# Design review: a minibinder for an arthropod calponin-homology domain

The target is a calponin-homology (CH) domain-containing protein from Arthropoda.

Target sequence: MAHYGIQAAVTAKTLSKRSPQVEKAVVDWVYETIGEPVPEGSFEDVLRDGVALCKLINKLKPGAVDKIATGGSGYVLMENINKFIKAAQDYGVAHDQLFRTVDLYEKKNIPEVTGGIIAVARIVSGKADYTGPQLDKWVFANN

Starting binder: NKLKKKVKKHLKNIEKAEKLYNKHAKEDVEEIIEILEELDKSDDDDEKEELKEALAKRIMAIALDATSFPKEVKEEVEKIIKLVEDWLKENFQ

Modelled complex:
């Protein structure tokens, strides 16, 4: 049986717990895809300003985010995160698989952030013409 | 107290609309209600001012989230934002 409906809700509850292994795989995939070394720091620290996420979606769909702020106030950085969220929706991720800006920026729900990025990677895995890095398949089986 | 009642009314609209259900909008509005409840409990003027500042910052973040919501959900959230903004203008020192 396909795991829709009830299993999606159970998966969301399970994802409320952080997994260092999943987080590392996701960060590695993001930074490998954008062609940059992973900075030092936790999952949320290396993604907090939204820059890597905006670069990620631009790599997958050029022009998806037209301006990426590289510094500034917390609001400006949350705008980067919001631009990624909107671009991921346009790329095909259902809104309920994504996250709120504060889930990342204020660390309110890091598992939700992880899940949103995995949802992007799942779309990429289904594209026949994509030749860039793939998120490890074991991550999809557990998420 | 009046503000909290109005915000809860709009939250009920979001929760009742199966076609308009949006877990993120619900979470955003519930966090507003939490701050309003803390304001109601507080009798410390310094704490109240900190909570009002937290409320102002929260609705700015929620406004960003709302740009991603379906139109009908976004409209309800924007009504809540307006209510909170008007209340802050009357009560912020």
């Amino acid at each position: 049986m396909a795991h829709y409906g009830i299993q999606a809700a159970v998966t969301a509850k399970t994802l409320s717990k952080r997994s260092p292994q999943v987080e590392k795989a996701v960060v590695d995939w993001v930074y490998e895809t954008i062609g940059e070394p992973v900075p030092e720091g936790s999952f949320e620290d290396v993604l907090r300003d939204g820059v890597a996420l905006c670069k990620l979606i631009n790599k997958l769909k050029p022009g998806a985010v037209d301006k990426i702020a590289t510094g500034g106030s917390g609001y400006v950085l949350m705008e980067n995160i919001n631009k990624f969220i909107k671009a991921a929706q346009d790329y095909g991720v259902a809104h309920d698989q994504l996250f709120r800006t504060v889930d990342l920026y204020e660390k309110k729900n890091i598992p939700e952030v992880t899940g949103g990025i995995i949802a992007v990677a799942r779309i990429v895995s289904g594209k026949a013409d994509y030749t860039g890095p793939q998120l490890d398949k074991w991550v999809f089986a557990n998420n | 107290n009046k503000l909290k009642k109005k915000v809860k009314k709009h939250l009920k609209n979001i929760e009742k609309a199966e076609k308009l259900y949006n877990k993120h909008a619900k979470e955003d509005v519930e966090e507003i209600i939490e701050i309003l409840e803390e304001l109601d409990k507080s009798d410390d003027d310094d704490e109240k001012e900190e909570l009002k500042e937290a409320l102002a910052k929260r609705i700015m973040a929620i406004a960003l989230d709302a740009t991603s919501f379906p139109k009908e959900v976004k409209e309800e959230v924007e009504k809540i934002i307006k209510l909170v903004e008007d209340w802050l203008k009357e009560n912020f020192q």

All structures and effects on binding described here are computed, not measured in an experiment.

## K23Y/E31L

The K23Y/E31L mutant underperforms the starting design in silico. Both positions lie in the binder's second helix, where K23 forms a salt bridge with target E112 and E31 forms one with target R100. Uncharged replacements can keep neither pairing, which may explain the loss, although the mutant cannot be placed reliably on the target.

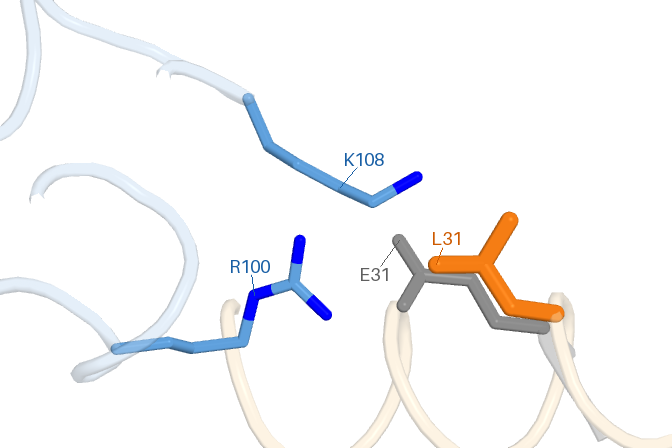
E31L near target R100 and K108, overlaid on the earlier pose, with the old side chain gray, the new one orange and target residues blue. Here and below, any dashes link polar atoms that lie close in one sampled model; the text follows the consensus of the predictions, so the two can differ.

## E27Y/L64S

Predicted affinity decreases with E27Y/L64S. In the incumbent, still the starting design, E27 pairs with target R100, while L64 in the third helix rests against target Y75, M78, E79 and N82. Serine is probably too small and polar to cover that patch, but the mutant's pose is uncertain and either mutation could contribute.

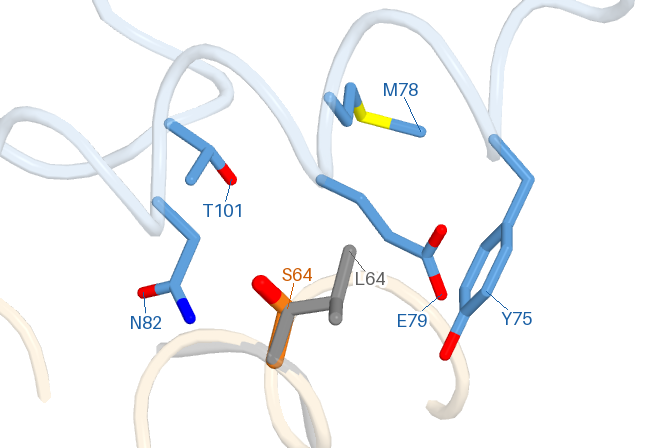
L64S overlaid on the earlier pose, beside target Y75, M78, E79 and N82.

## K57I

K57I outperforms the incumbent by a wide margin in silico and is carried forward. The lysine, in the third helix, has no persistent target contact, and the isoleucine only grazes target M78 and E106. Nearby, binder A61 settles against target T101, and hydrogen bonding to target N82 shifts from binder T67 to D65 and the L64 backbone. The direct contact seems too light to explain the gain; replacing a long, charged side chain with a compact hydrophobic one may let the whole helix seat better.

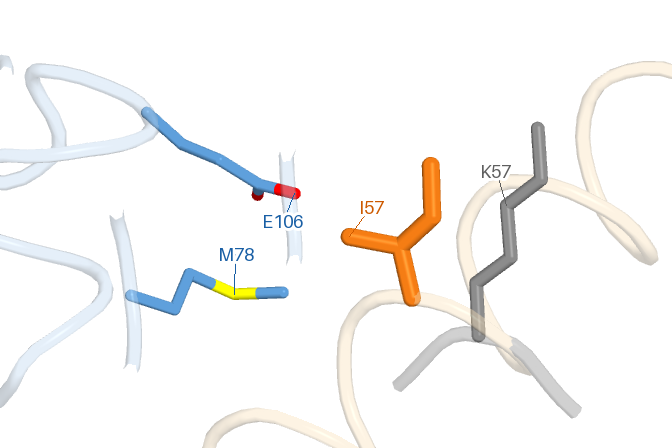
K57I with target M78 and E106.

## E31D/A54L/M60F/F69Y

E31D/A54L/M60F/F69Y is predicted to be helpful, and this mutant becomes the incumbent. D31 keeps the salt bridge to target R100 and adds one to K108. F60 extends the methionine's contact with target Y75 to M78 and E79, L54 brushes target E106, and Y69 lies against target H95 as the phenylalanine did. Binder R58 loses its salt bridge to E106, and L64 its contact with Y75. Better charge pairing and broader packing are plausible causes, but the credit cannot be divided.

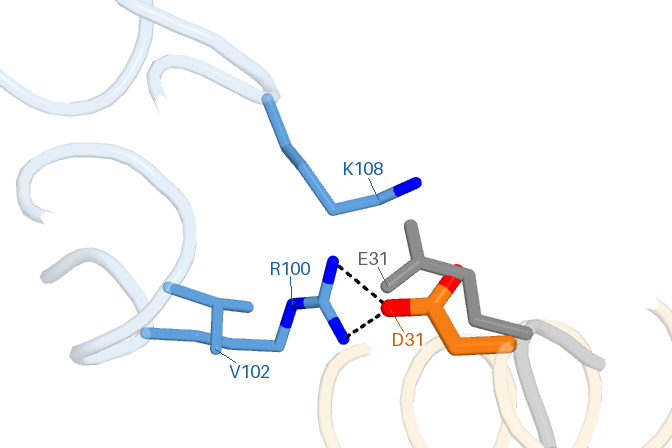
E31D with target R100, V102 and K108, the old binder overlaid on the new pose.

## E34D/F60Y/D65L

With E34D/F60Y/D65L, predicted affinity decreases sharply. Binder D65, in the third helix, hydrogen-bonds to target N82 and to both the side chain and backbone of T101. Leucine cannot do this and instead leans on target I85 and R100. Y60 gains a hydrogen bond to target E79, while D34 loses a faint contact with target K108. The lost aspartate bonds are the likeliest cause.

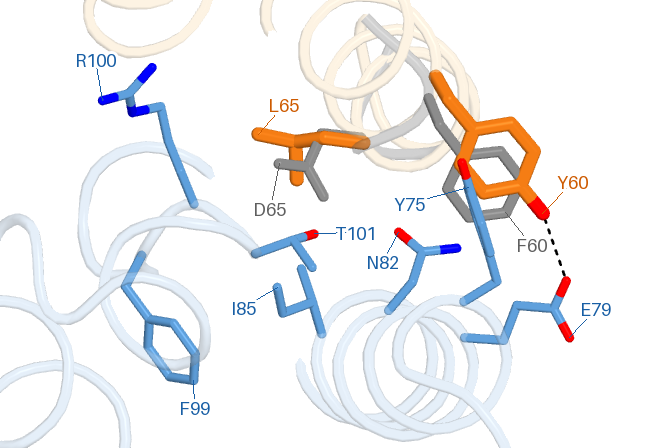
D65L and F60Y with target Y75, E79, N82, I85, R100 and T101.

## A56E/R58Y

The A56E/R58Y mutant outperforms the incumbent in silico and replaces it. Binder R58 sits against target V102, close to the like charge of K108. Tyrosine removes that repulsion and covers both V102 and E106, while neighboring binder I57 now lies against target Y105 and E106. E56 only skims target Y75, so position 58 is the more likely source of the gain, though it is not tested alone.

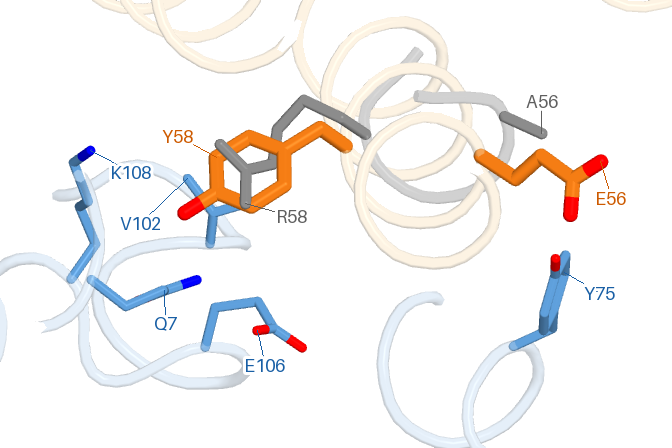
R58Y and A56E with target Y75, V102, E106 and K108.

## D31E/E50K/L54A/Y58H

D31E/E50K/L54A/Y58H is predicted to be very harmful. E31 still pairs with target R100, but the salt bridges from binder positions 31 and 34 to target K108 disappear. H58 and A54 both lose touch with target E106, and K50 gives up a marginal contact with target M1. Loosening the hold on E106 and K108 together may account for the drop.

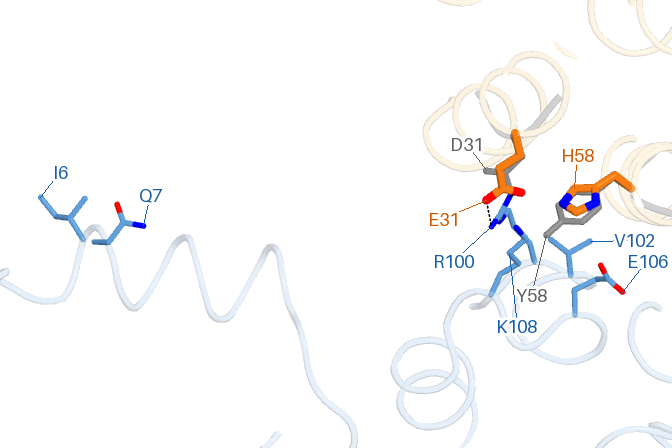
D31E and Y58H with target R100, V102, E106 and K108.

## E27Q/Y58H/F60K/L64E

The E27Q/Y58H/F60K/L64E mutant underperforms badly in silico and yields no dependable pose. It removes an acidic partner of target R100, shrinks the ring at binder position 58, and puts charges where F60 and L64 cover target M78 and E79. Losing that hydrophobic cover is a reasonable explanation, but there are no new contacts to check it against.

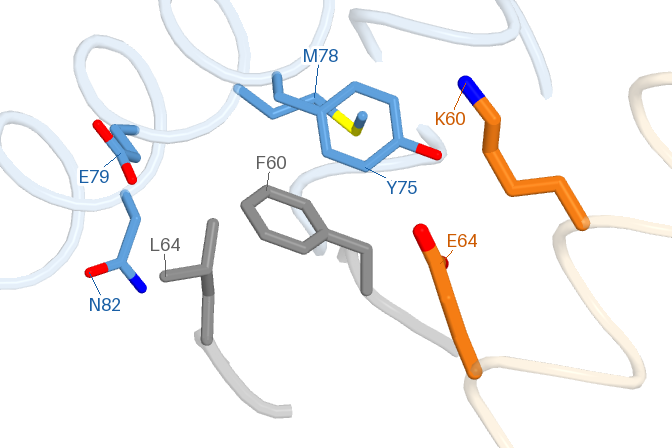
L64E and F60K overlaid on the earlier pose, beside target Y75, M78, E79 and N82.

## H24S/D28N/L51K/L64A

Predicted affinity decreases for H24S/D28N/L51K/L64A. Binder H24, in the second helix, hydrogen-bonds to target H95 and the L98 backbone and lies along F99 and R100; serine keeps only light contact with H95 and R100. N28 trades a salt bridge to R100 for a hydrogen bond, and A64 no longer reaches target M78 or E79. Position 51 stays off the interface. Several useful contacts thin out at once, so no single cause stands out.

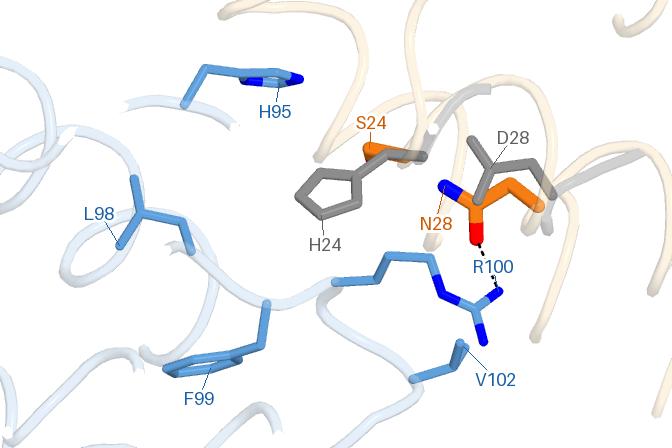
H24S and D28N with target H95, L98, F99 and R100.

## H24F/L64D/E75N

H24F/L64D/E75N causes a large decrease in predicted affinity. F24 spreads farther over the target, reaching D96 and E112, but cannot make the histidine's hydrogen bonds. D64 abandons target M78 and brings a negative charge close to target E79. Binder position 75, in the fourth helix, has no lasting contact before or after. The wider aromatic contact apparently does not offset these losses.

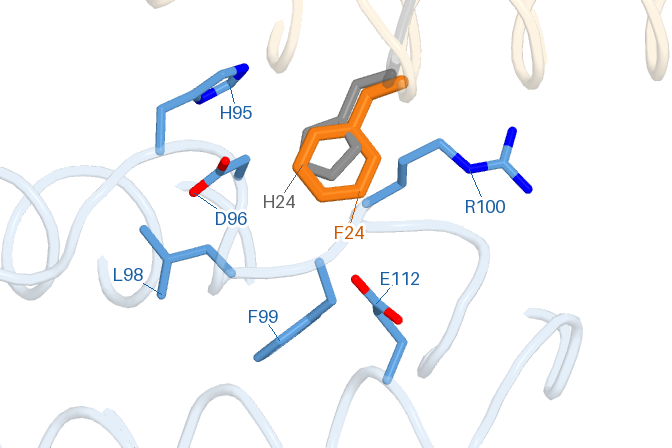
H24F with target H95, D96, L98, F99, R100 and E112.

## D31E/I35L/A61N/D65E

The D31E/I35L/A61N/D65E mutant falls far below the incumbent in silico. E65 keeps the hydrogen bond to the target T101 backbone but loses those to the N82 and T101 side chains. N61 shifts from target T101 to V102, and L35 loses a slight contact with target I6. E31 retains salt bridges to target R100 and K108 this time, so longer side chains fitting poorly around T101 are the better suspects.

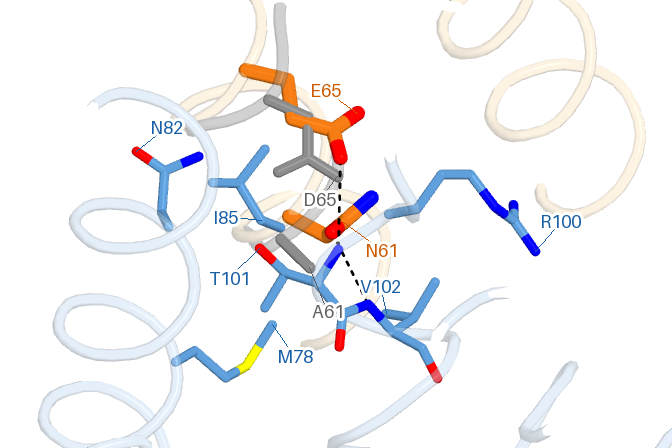
D65E and A61N with target N82, R100, T101 and V102.

## F60V

F60V is predicted to be harmless but no improvement, and the incumbent keeps F60. Valine still meets target Y75 and M78, losing only E79. This suggests that hydrophobic contact matters more here than an aromatic ring.

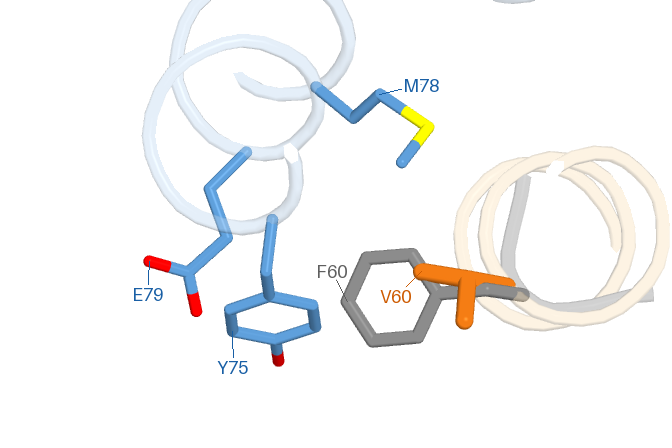
F60V with target Y75, M78 and E79.

## K19G/Y21N/D46K

Predicted affinity increases with K19G/Y21N/D46K, and all three mutations are kept. None of the original residues has a stable target contact. Afterward, N21 in a binder loop just reaches target H95, while G19 in that loop and K46 in the third helix remain uninvolved. The contacts do not explain the gain.

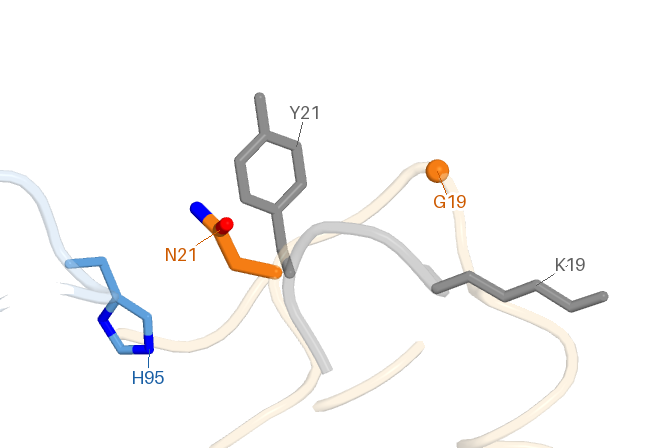
Y21N and K19G with target H95.

## H24Y/E47V/Y58V/D65H

H24Y/E47V/Y58V/D65H is predicted to be strongly harmful. Y24 loses the hydrogen bond to target H95 but gains bonds to E112 and the D96 backbone. H65 rests on target R100 and T101 without the aspartate's hydrogen bonds, V58 retains only a trace of contact with target V102, and position 47 stays clear of the target. Losses along the third helix may outweigh anything the new tyrosine offers.

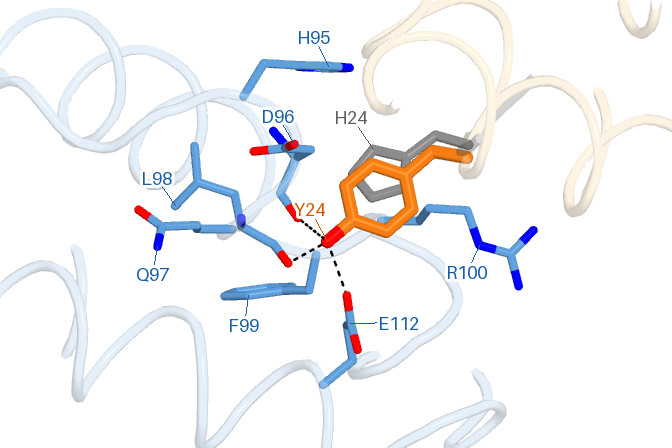
H24Y with target H95, D96, L98, F99, R100 and E112.

## D31N/D65L

D31N/D65L underperforms the incumbent by a long way in silico. N31 exchanges salt bridges to target R100 and K108 for a hydrogen bond to R100. L65 again meets target I85 and R100 in place of N82 and T101. Both mutants carrying D65L fare very poorly, which points toward that mutation without isolating it.

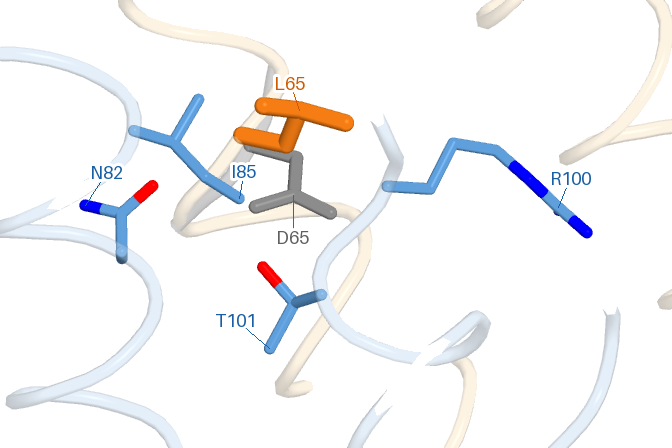
D65L with target N82, I85, R100 and T101.

## E27L

E27L leaves predicted affinity essentially unchanged and is not adopted. Leucine still lies against target R100, giving up the salt bridge and backbone hydrogen bond but also removing a negative charge near target D103. These effects may cancel, particularly as binder D28 and D31 already pair with R100.

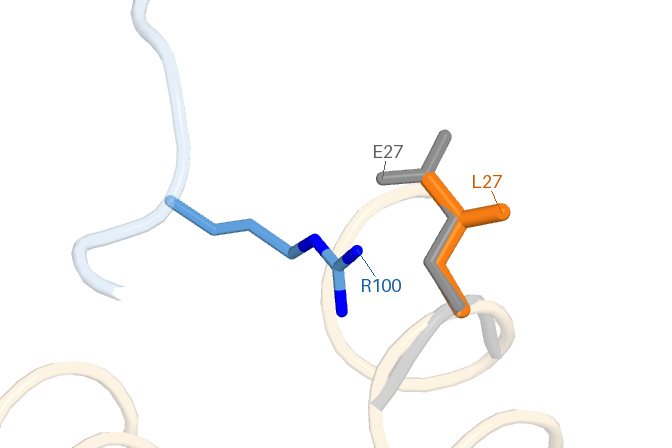
E27L with target R100.

## H24K/L64D

The H24K/L64D mutant underperforms in silico. K24 stays along target H95, F99 and R100 and bonds to the H95 backbone, but loses the bond to the L98 backbone. D64 once more leaves target M78 and sits near the like charge of E79, a probable contributor to the decline.

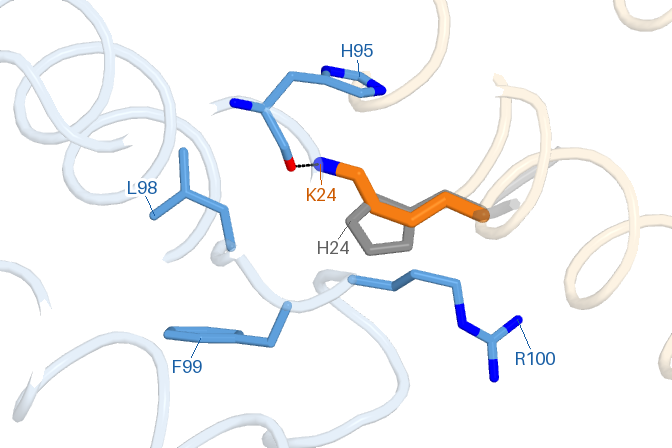
H24K with target H95, L98, F99 and R100.

## D65S/S68N

D65S/S68N is predicted to be harmful. S65 makes only glancing contact with target N82 and T101, and the binder L64 backbone also loses its hydrogen bond to N82. N68 makes firmer contact with target K86, which seemingly cannot make up for the lost bonds.

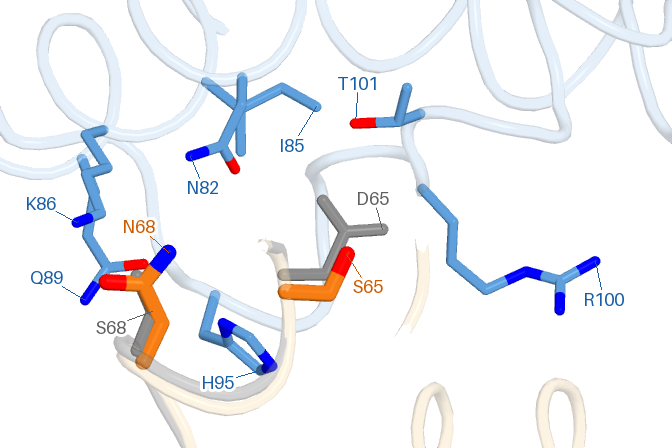
D65S and S68N with target N82, K86, Q89, H95 and T101.

## The final design

The best design combines K57I, E31D/A54L/M60F/F69Y, A56E/R58Y and K19G/Y21N/D46K. It far outperforms the starting binder in silico, and its interface is modelled with confidence.

Final binder: NKLKKKVKKHLKNIEKAEGLNNKHAKEDVEDIIEILEELDKSDDDKEKEELKELLEIYIFAIALDATSYPKEVKEEVEKIIKLVEDWLKENFQ

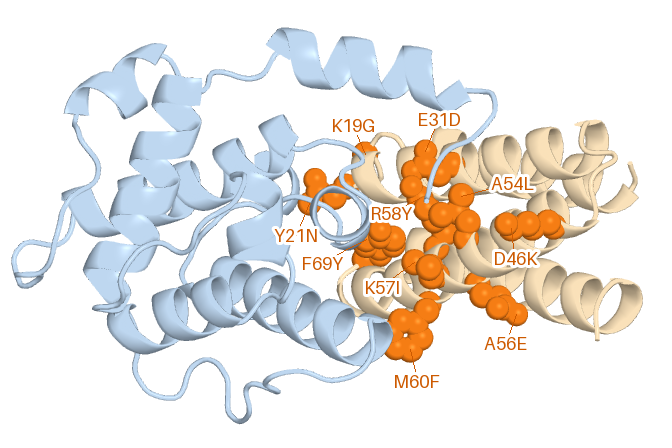
The final complex, with the target pale blue, the binder pale orange and side chains that differ from the start as orange spheres.

## What this target wants

Along the binder's third helix, the predictions favor a hydrophobic face. Isoleucine at 57, the only isolated gain, ends up against target M78, Y105 and E106. Tyrosine at 58 covers target V102 and E106, phenylalanine or valine at 60 meets Y75 and M78, and leucine at 64 spans M78, E79 and N82. Beside this face, they favor a small alanine at 61 against target T101 and an aspartate at 65 bonding to N82 and T101.

Along the second helix, they favor histidine at 24, bonded to target H95 and the L98 backbone, and acidic residues at 28, 31 and 34 facing target R100 and K108. Lysine at 23 pairs with target E112, while position 27 tolerates leucine.

The changes to avoid, on these predictions, are lysine at 57, small or acidic residues at 64, replacement of H24 or D65, and loss of the charge at 31. Apart from position 57, these warnings come from mutants with several mutations, so they rest on recurring patterns and not on isolated tests.